# Substitutions in an antibody Fv against a clostridial nucleotidyltransferase domain-containing protein

Target, a nucleotidyltransferase domain-containing protein from Clostridia: MRKRYSLIKKKRSVILNKIKDLLAAKKEISFVYVHGSFIDGETFSDIDIAVYLSPMPAGTDSIYYEFALESAIEEQTGYPVDVRIINKAPLSFKFSVLRSGKCILEKDEDLRVAFQERTTSMYYDFAPFREQYLKEVLKL

Starting Fv, with VH and VL each numbered sequentially: VH: QVQLQESGPGLVKPSETLSLTCAVSGYSISDYRYLGWIRQPPGKGLEWIGSIDRKEITGYNPSLKSRVTISVDTSKNQFSLKLSSVTAADTAVYYCAGAGFGSYALSNWGQGTLVTVSS VL: QSVLTQPPSVSAAPGQKVTISCSGSSSNTGGMLVSWYQQLPGTAPKRLIYDNSKRSSGIPDRFSGSKSGTSATLGITGLQTGDEADYYCGTNKGRLSVVFGGGTKLEIK

All structures and binding effects here are computed predictions that only experiments could confirm.

## CDR-L1 and CDR-L3

Q: The starting design is the reference until a candidate outranks it. VL G31 in CDR-L1 only grazes target G59 and Y64. What does G31A do?

A: Predicted binding is essentially unchanged, so the reference stays. Alanine rests against target D61 and Y64, but its methyl group apparently adds little.

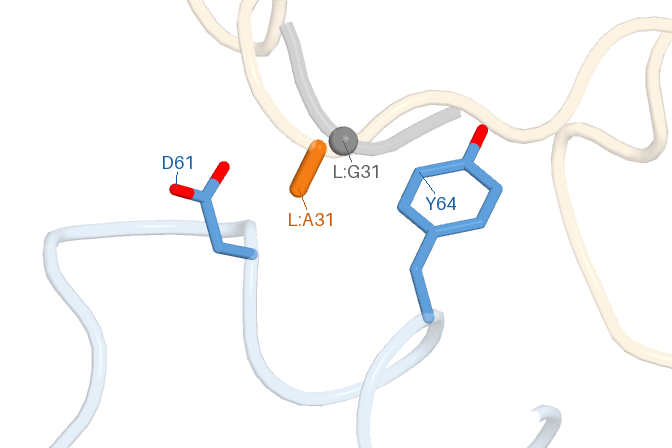
VL G31A near target D61 and Y64, with the old side chain gray, the new one orange and target residues blue. Here and below, any dashes link polar atoms that lie close in one sampled model; the discussion ignores those that don't recur across predictions.

Q: VL R95 in CDR-L3 forms salt bridges with target E66 and E70, hydrogen-bonds to the V83 backbone, and lies against F67 and the like-charged R84. How does R95K compare?

A: It ranks worse. Lysine keeps target F67 and E70 and pairs with D82, but loses E66 and V83. Arginine's broad guanidinium group probably links partners that a single amine cannot span.

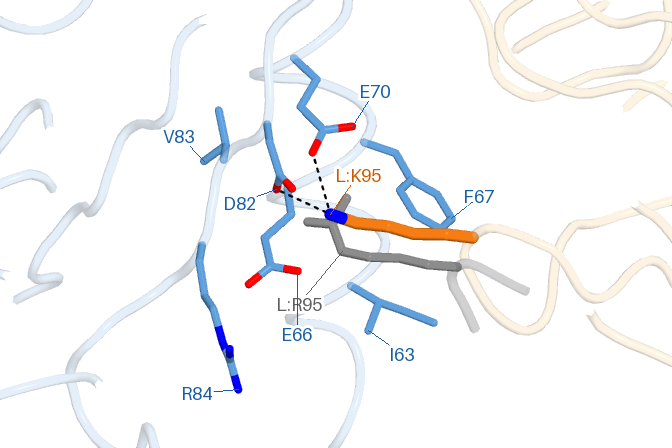
VL R95K with target E66, F67, E70, D82 and V83.

Q: What about R95N at the same VL position?

A: Predicted binding is greatly reduced, and the complex cannot be modelled reliably. Short, neutral asparagine presumably lacks both the reach and the charge to engage the target glutamates.

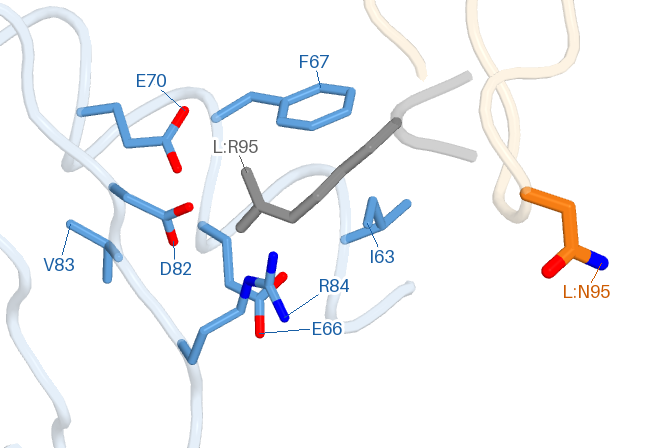
VL R95N, overlaid on the reference pose, near target E66, F67 and E70.

## CDR-H1, CDR-H3 and the VL loops

Q: VH S30 in CDR-H1 hydrogen-bonds to the backbone of target M1 and touches R2. What follows from S30A?

A: The candidate ranks about the same and is not kept. Alanine merely brushes target M1 and K3, suggesting that the bond to the chain's end is worth little.

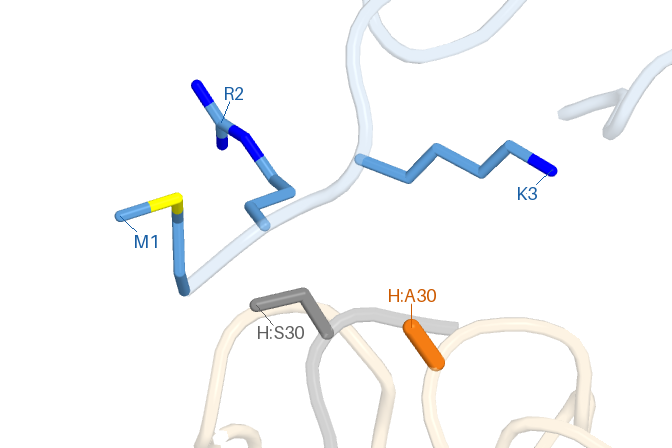
VH S30A beside target M1, R2 and K3.

Q: VH D31 in CDR-H1 skims target K3. VL N92 in CDR-L3 touches target F67 and bonds to Y64 through its own backbone. How do VH D31S and VL N92G fare together?

A: They rank far worse, with no dependable binding geometry. Glycine may loosen CDR-L3, or an acid near target K3 may matter, but the effects cannot be separated.

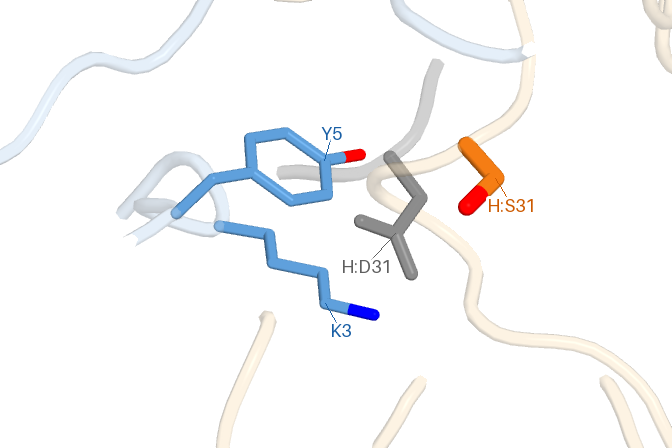
VH D31S near target K3 and Y5.

Q: VH Y104 in CDR-H3 lies against target F67 and E70 and hydrogen-bonds to the latter, while VL G31 grazes target G59 and Y64. What do VH Y104L and VL G31F do?

A: The pair is predicted to impair binding. Leucine retains target F67 but not E70, and phenylalanine meets target Y64. VH K55 gains a salt bridge to target D82, while VH G102 loses its backbone bonds to target S71 and E74. CDR-H3 may sit less well, though either substitution could be responsible.

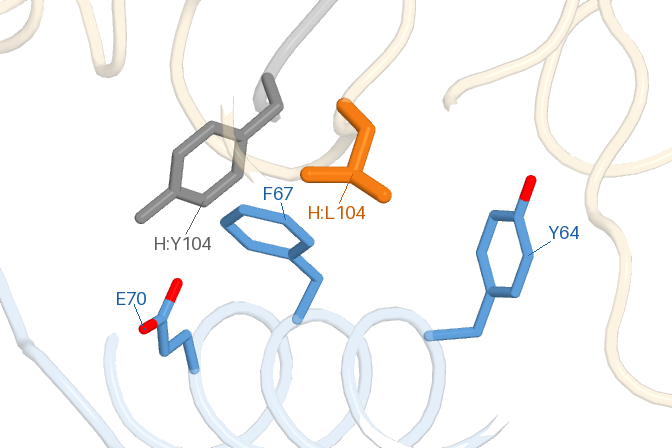
VH Y104L with target Y64, F67 and E70.

Q: VH S28 in CDR-H1 has no lasting contact with the target. What is the effect of S28A?

A: Predicted binding is about the same, and the reference stands. Alanine makes no steady contact either, so the hydroxyl seems dispensable.

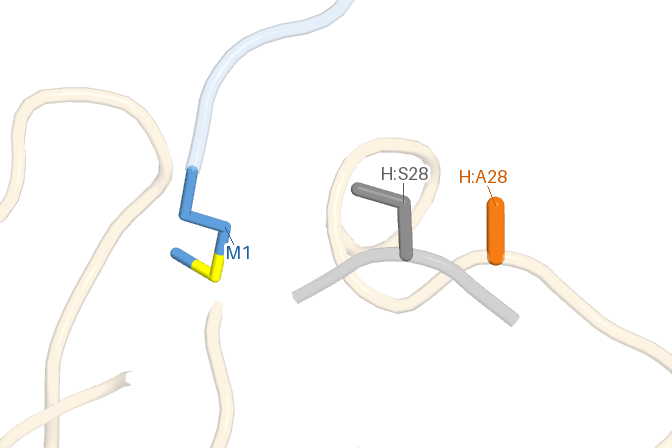
VH S28A and target M1.

Q: VL M32 in CDR-L1 leans on target Y64. How does M32Y rank?

A: It ranks worse. Tyrosine still touches target Y64, so the contacts do not explain the drop. Flexible methionine may simply fit the ring more comfortably.

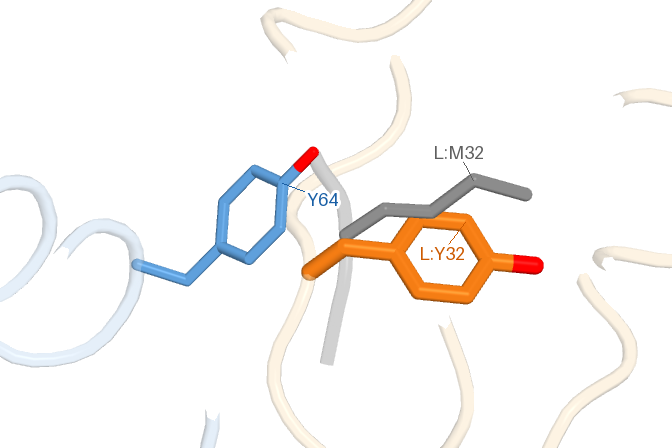
VL M32Y beside target Y64.

Q: VH Y104 and VL R95 both engage target F67 and E70. What happens with VH Y104F plus VL R95K?

A: Predicted binding is sharply reduced, and no convincing complex emerges. The loss exceeds that of R95K alone, which suggests that the tyrosine hydroxyl matters, at least alongside lysine.

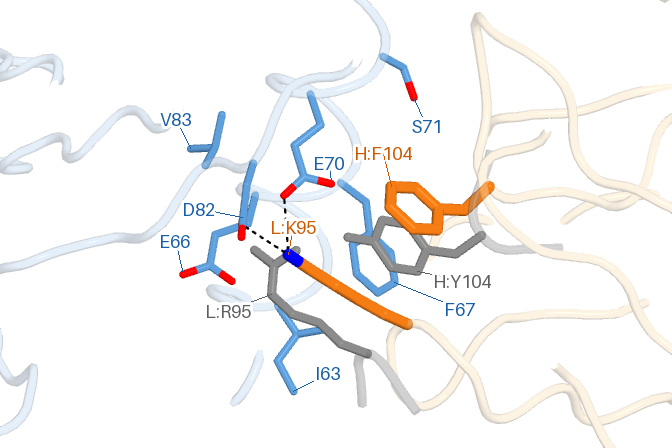
VL R95K and VH Y104F with target E66, F67, E70 and D82.

Q: How does VH Y104D fare alone, replacing the ring that meets target F67 and E70?

A: This candidate ranks far worse, and its placement on the target is uncertain. Aspartate removes the aromatic surface and probably brings a repelling charge close to target E70.

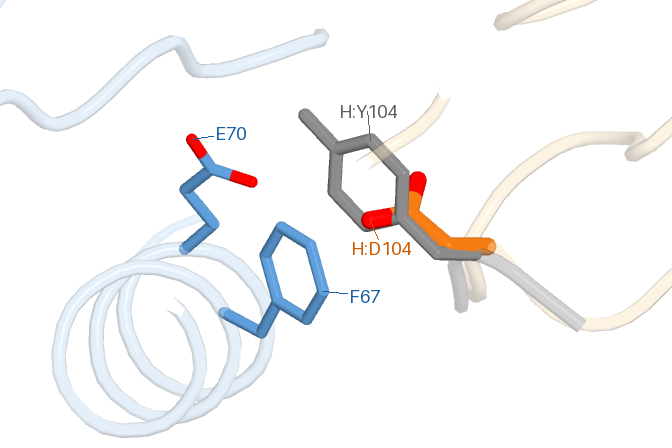
VH Y104D, overlaid on the reference pose, near target F67 and E70.

Q: VH R33 in CDR-H1 forms salt bridges with target E70 and E74. What does R33G do?

A: It is predicted to diminish binding severely, leaving no trustworthy pose. These glutamates lie a helical turn apart, and glycine offers them no countercharge, which likely accounts for the loss.

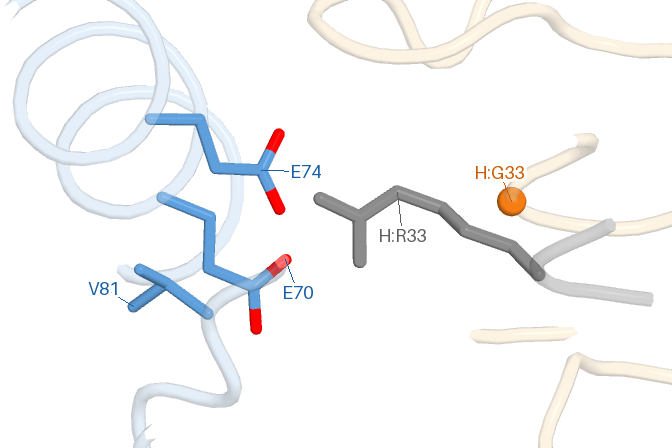
VH R33G with target E70, E74 and V81.

## CDR-H3 and CDR-L1

Q: VH F101 in CDR-H3 sits against target E74 and P80, while VL T29 in CDR-L1 makes no persistent contact. How do VH F101L and VL T29S compare with the reference?

A: Together they are predicted to improve binding, and both enter the reference. Leucine touches target Y79 as well as E74 and P80, while serine still lacks a steady partner. A better leucine fit is plausible, but this candidate alone cannot assign credit.

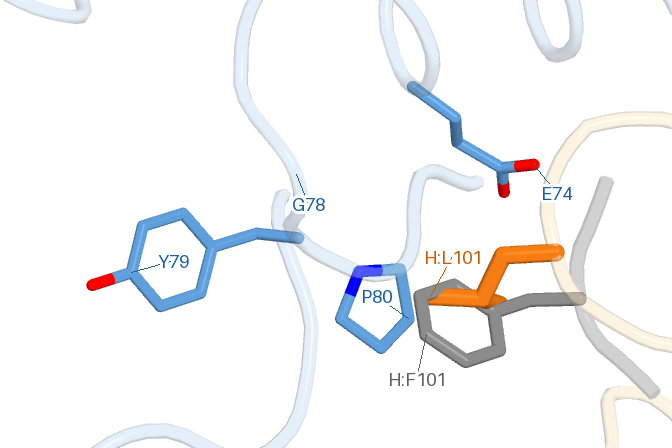
VH F101L with target E74, G78, Y79 and P80.

Q: VL N28 in CDR-L1 has only glancing contact with target D61 and Y64. What comes of N28R?

A: It ranks better and becomes the reference. VL R28 lies along target T60 and D61, forming hydrogen bonds that involve the backbones of both chains. The VL G31 backbone also bonds to target T60, while VL N92 loses its bond to target Y64. No salt bridge appears, so the gain probably reflects closer pairing of the loops.

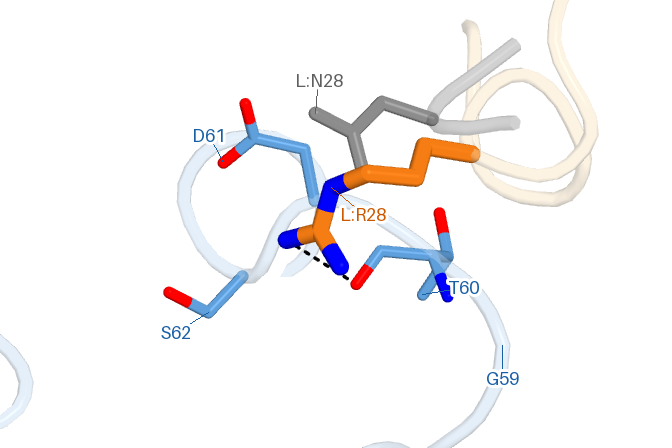
VL N28R along target G59, T60, D61 and S62.

Q: In this reference, VH L101 contacts target E74 and P80. What does reverting it with L101F do?

A: Predicted binding is reduced, so leucine stays. This isolates a benefit of leucine with VL S29 held constant. Phenylalanine touches the same target residues, so the contacts leave the preference unexplained.

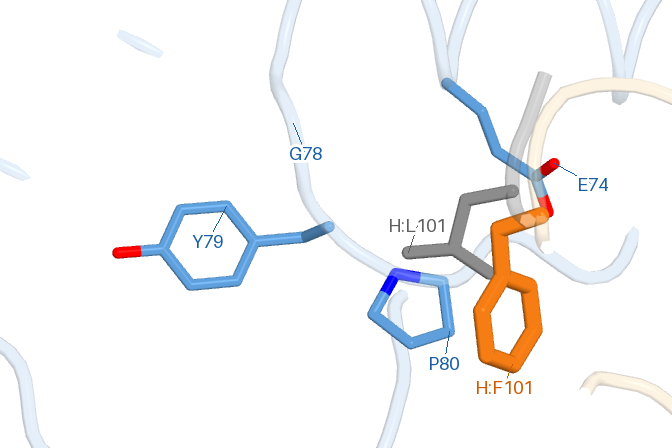
VH L101F with target E74, G78, Y79 and P80.

Q: VH Y104 engages target F67 and E70, and VL R28 holds target T60 and D61. What results from VH Y104S with VL R28N?

A: The candidate ranks worse. Serine keeps only target F67, asparagine has no stable contact, and VL G31 releases target T60. Contacts gained from VH R33 to target S71, and from VL L33 and N92 to target Y64, apparently do not compensate. Each substitution's share is unknown.

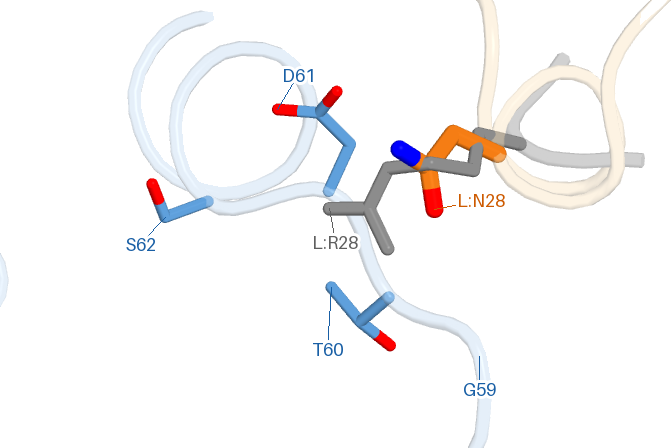
VL R28N near target G59, T60, D61 and S62.

## CDR-H2 and CDR-L1

Q: VH R54 in CDR-H2 hydrogen-bonds to the backbones of target K3 and S45 and touches P80. How does R54Y fare?

A: It is predicted to boost binding and is carried forward. Tyrosine rests against target D46 and P80 and hydrogen-bonds to D46. Elsewhere, VH R33 bonds to the target V81 backbone, VH K55 pairs with target D82, and VH E56 meets target M1. A ring with a polar tip may suit this mixed surface and help its neighbors settle.

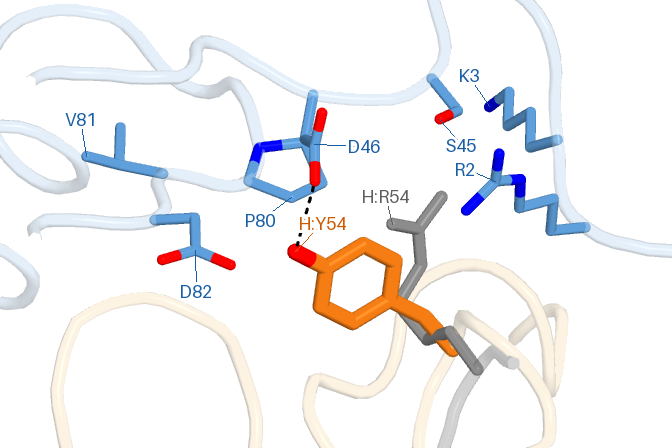
VH R54Y with target K3, S45, D46, P80 and D82.

Q: VL R28 still bonds through its backbone to target T60 and D61. What does R28N do by itself?

A: It ranks worse, so arginine remains. Asparagine touches target T60 without those bonds, VL G31 loses target T60, and VH L101 loses target Y79. VL L33 and N92 regain target Y64 and VH K55 pairs with target D46, but the loop pairing seems more valuable.

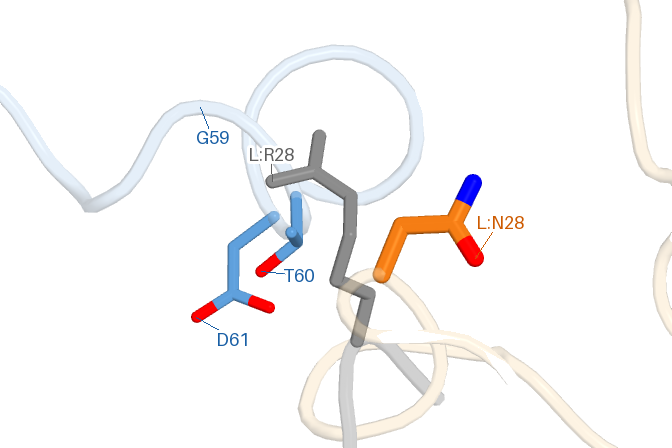
VL R28N beside target G59, T60 and D61.

## The whole interface

The best design carries VH R54Y and F101L with VL N28R and T29S. It ranks far better than the start, and its interface is predicted with confidence.

Its sequence: VH: QVQLQESGPGLVKPSETLSLTCAVSGYSISDYRYLGWIRQPPGKGLEWIGSIDYKEITGYNPSLKSRVTISVDTSKNQFSLKLSSVTAADTAVYYCAGAGLGSYALSNWGQGTLVTVSS VL: QSVLTQPPSVSAAPGQKVTISCSGSSSRSGGMLVSWYQQLPGTAPKRLIYDNSKRSSGIPDRFSGSKSGTSATLGITGLQTGDEADYYCGTNKGRLSVVFGGGTKLEIK

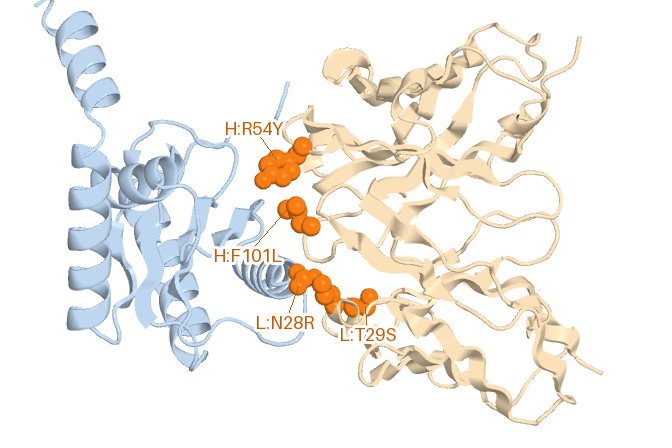
The final complex, with the target pale blue, the binder pale orange and side chains that differ from the start as orange spheres.

The predictions favor arginines at VH 33 and VL 95, facing the target's acidic helix at E66, E70 and E74. They also favor tyrosine at VH 104, with its ring against target F67 and a hydrogen bond to E70. Around this core, they prefer leucine at VH 101 by target P80, tyrosine at VH 54 by target D46, methionine at VL 32 on target Y64, and arginine at VL 28 along target T60 and D61.

Alanine is tolerated individually at VH 28, VH 30 and VL 31. The predictions argue against shortening the core arginines, placing an acid at VH 104, using phenylalanine at VH 101 or tyrosine at VL 32, and combining VH D31S with VL N92G.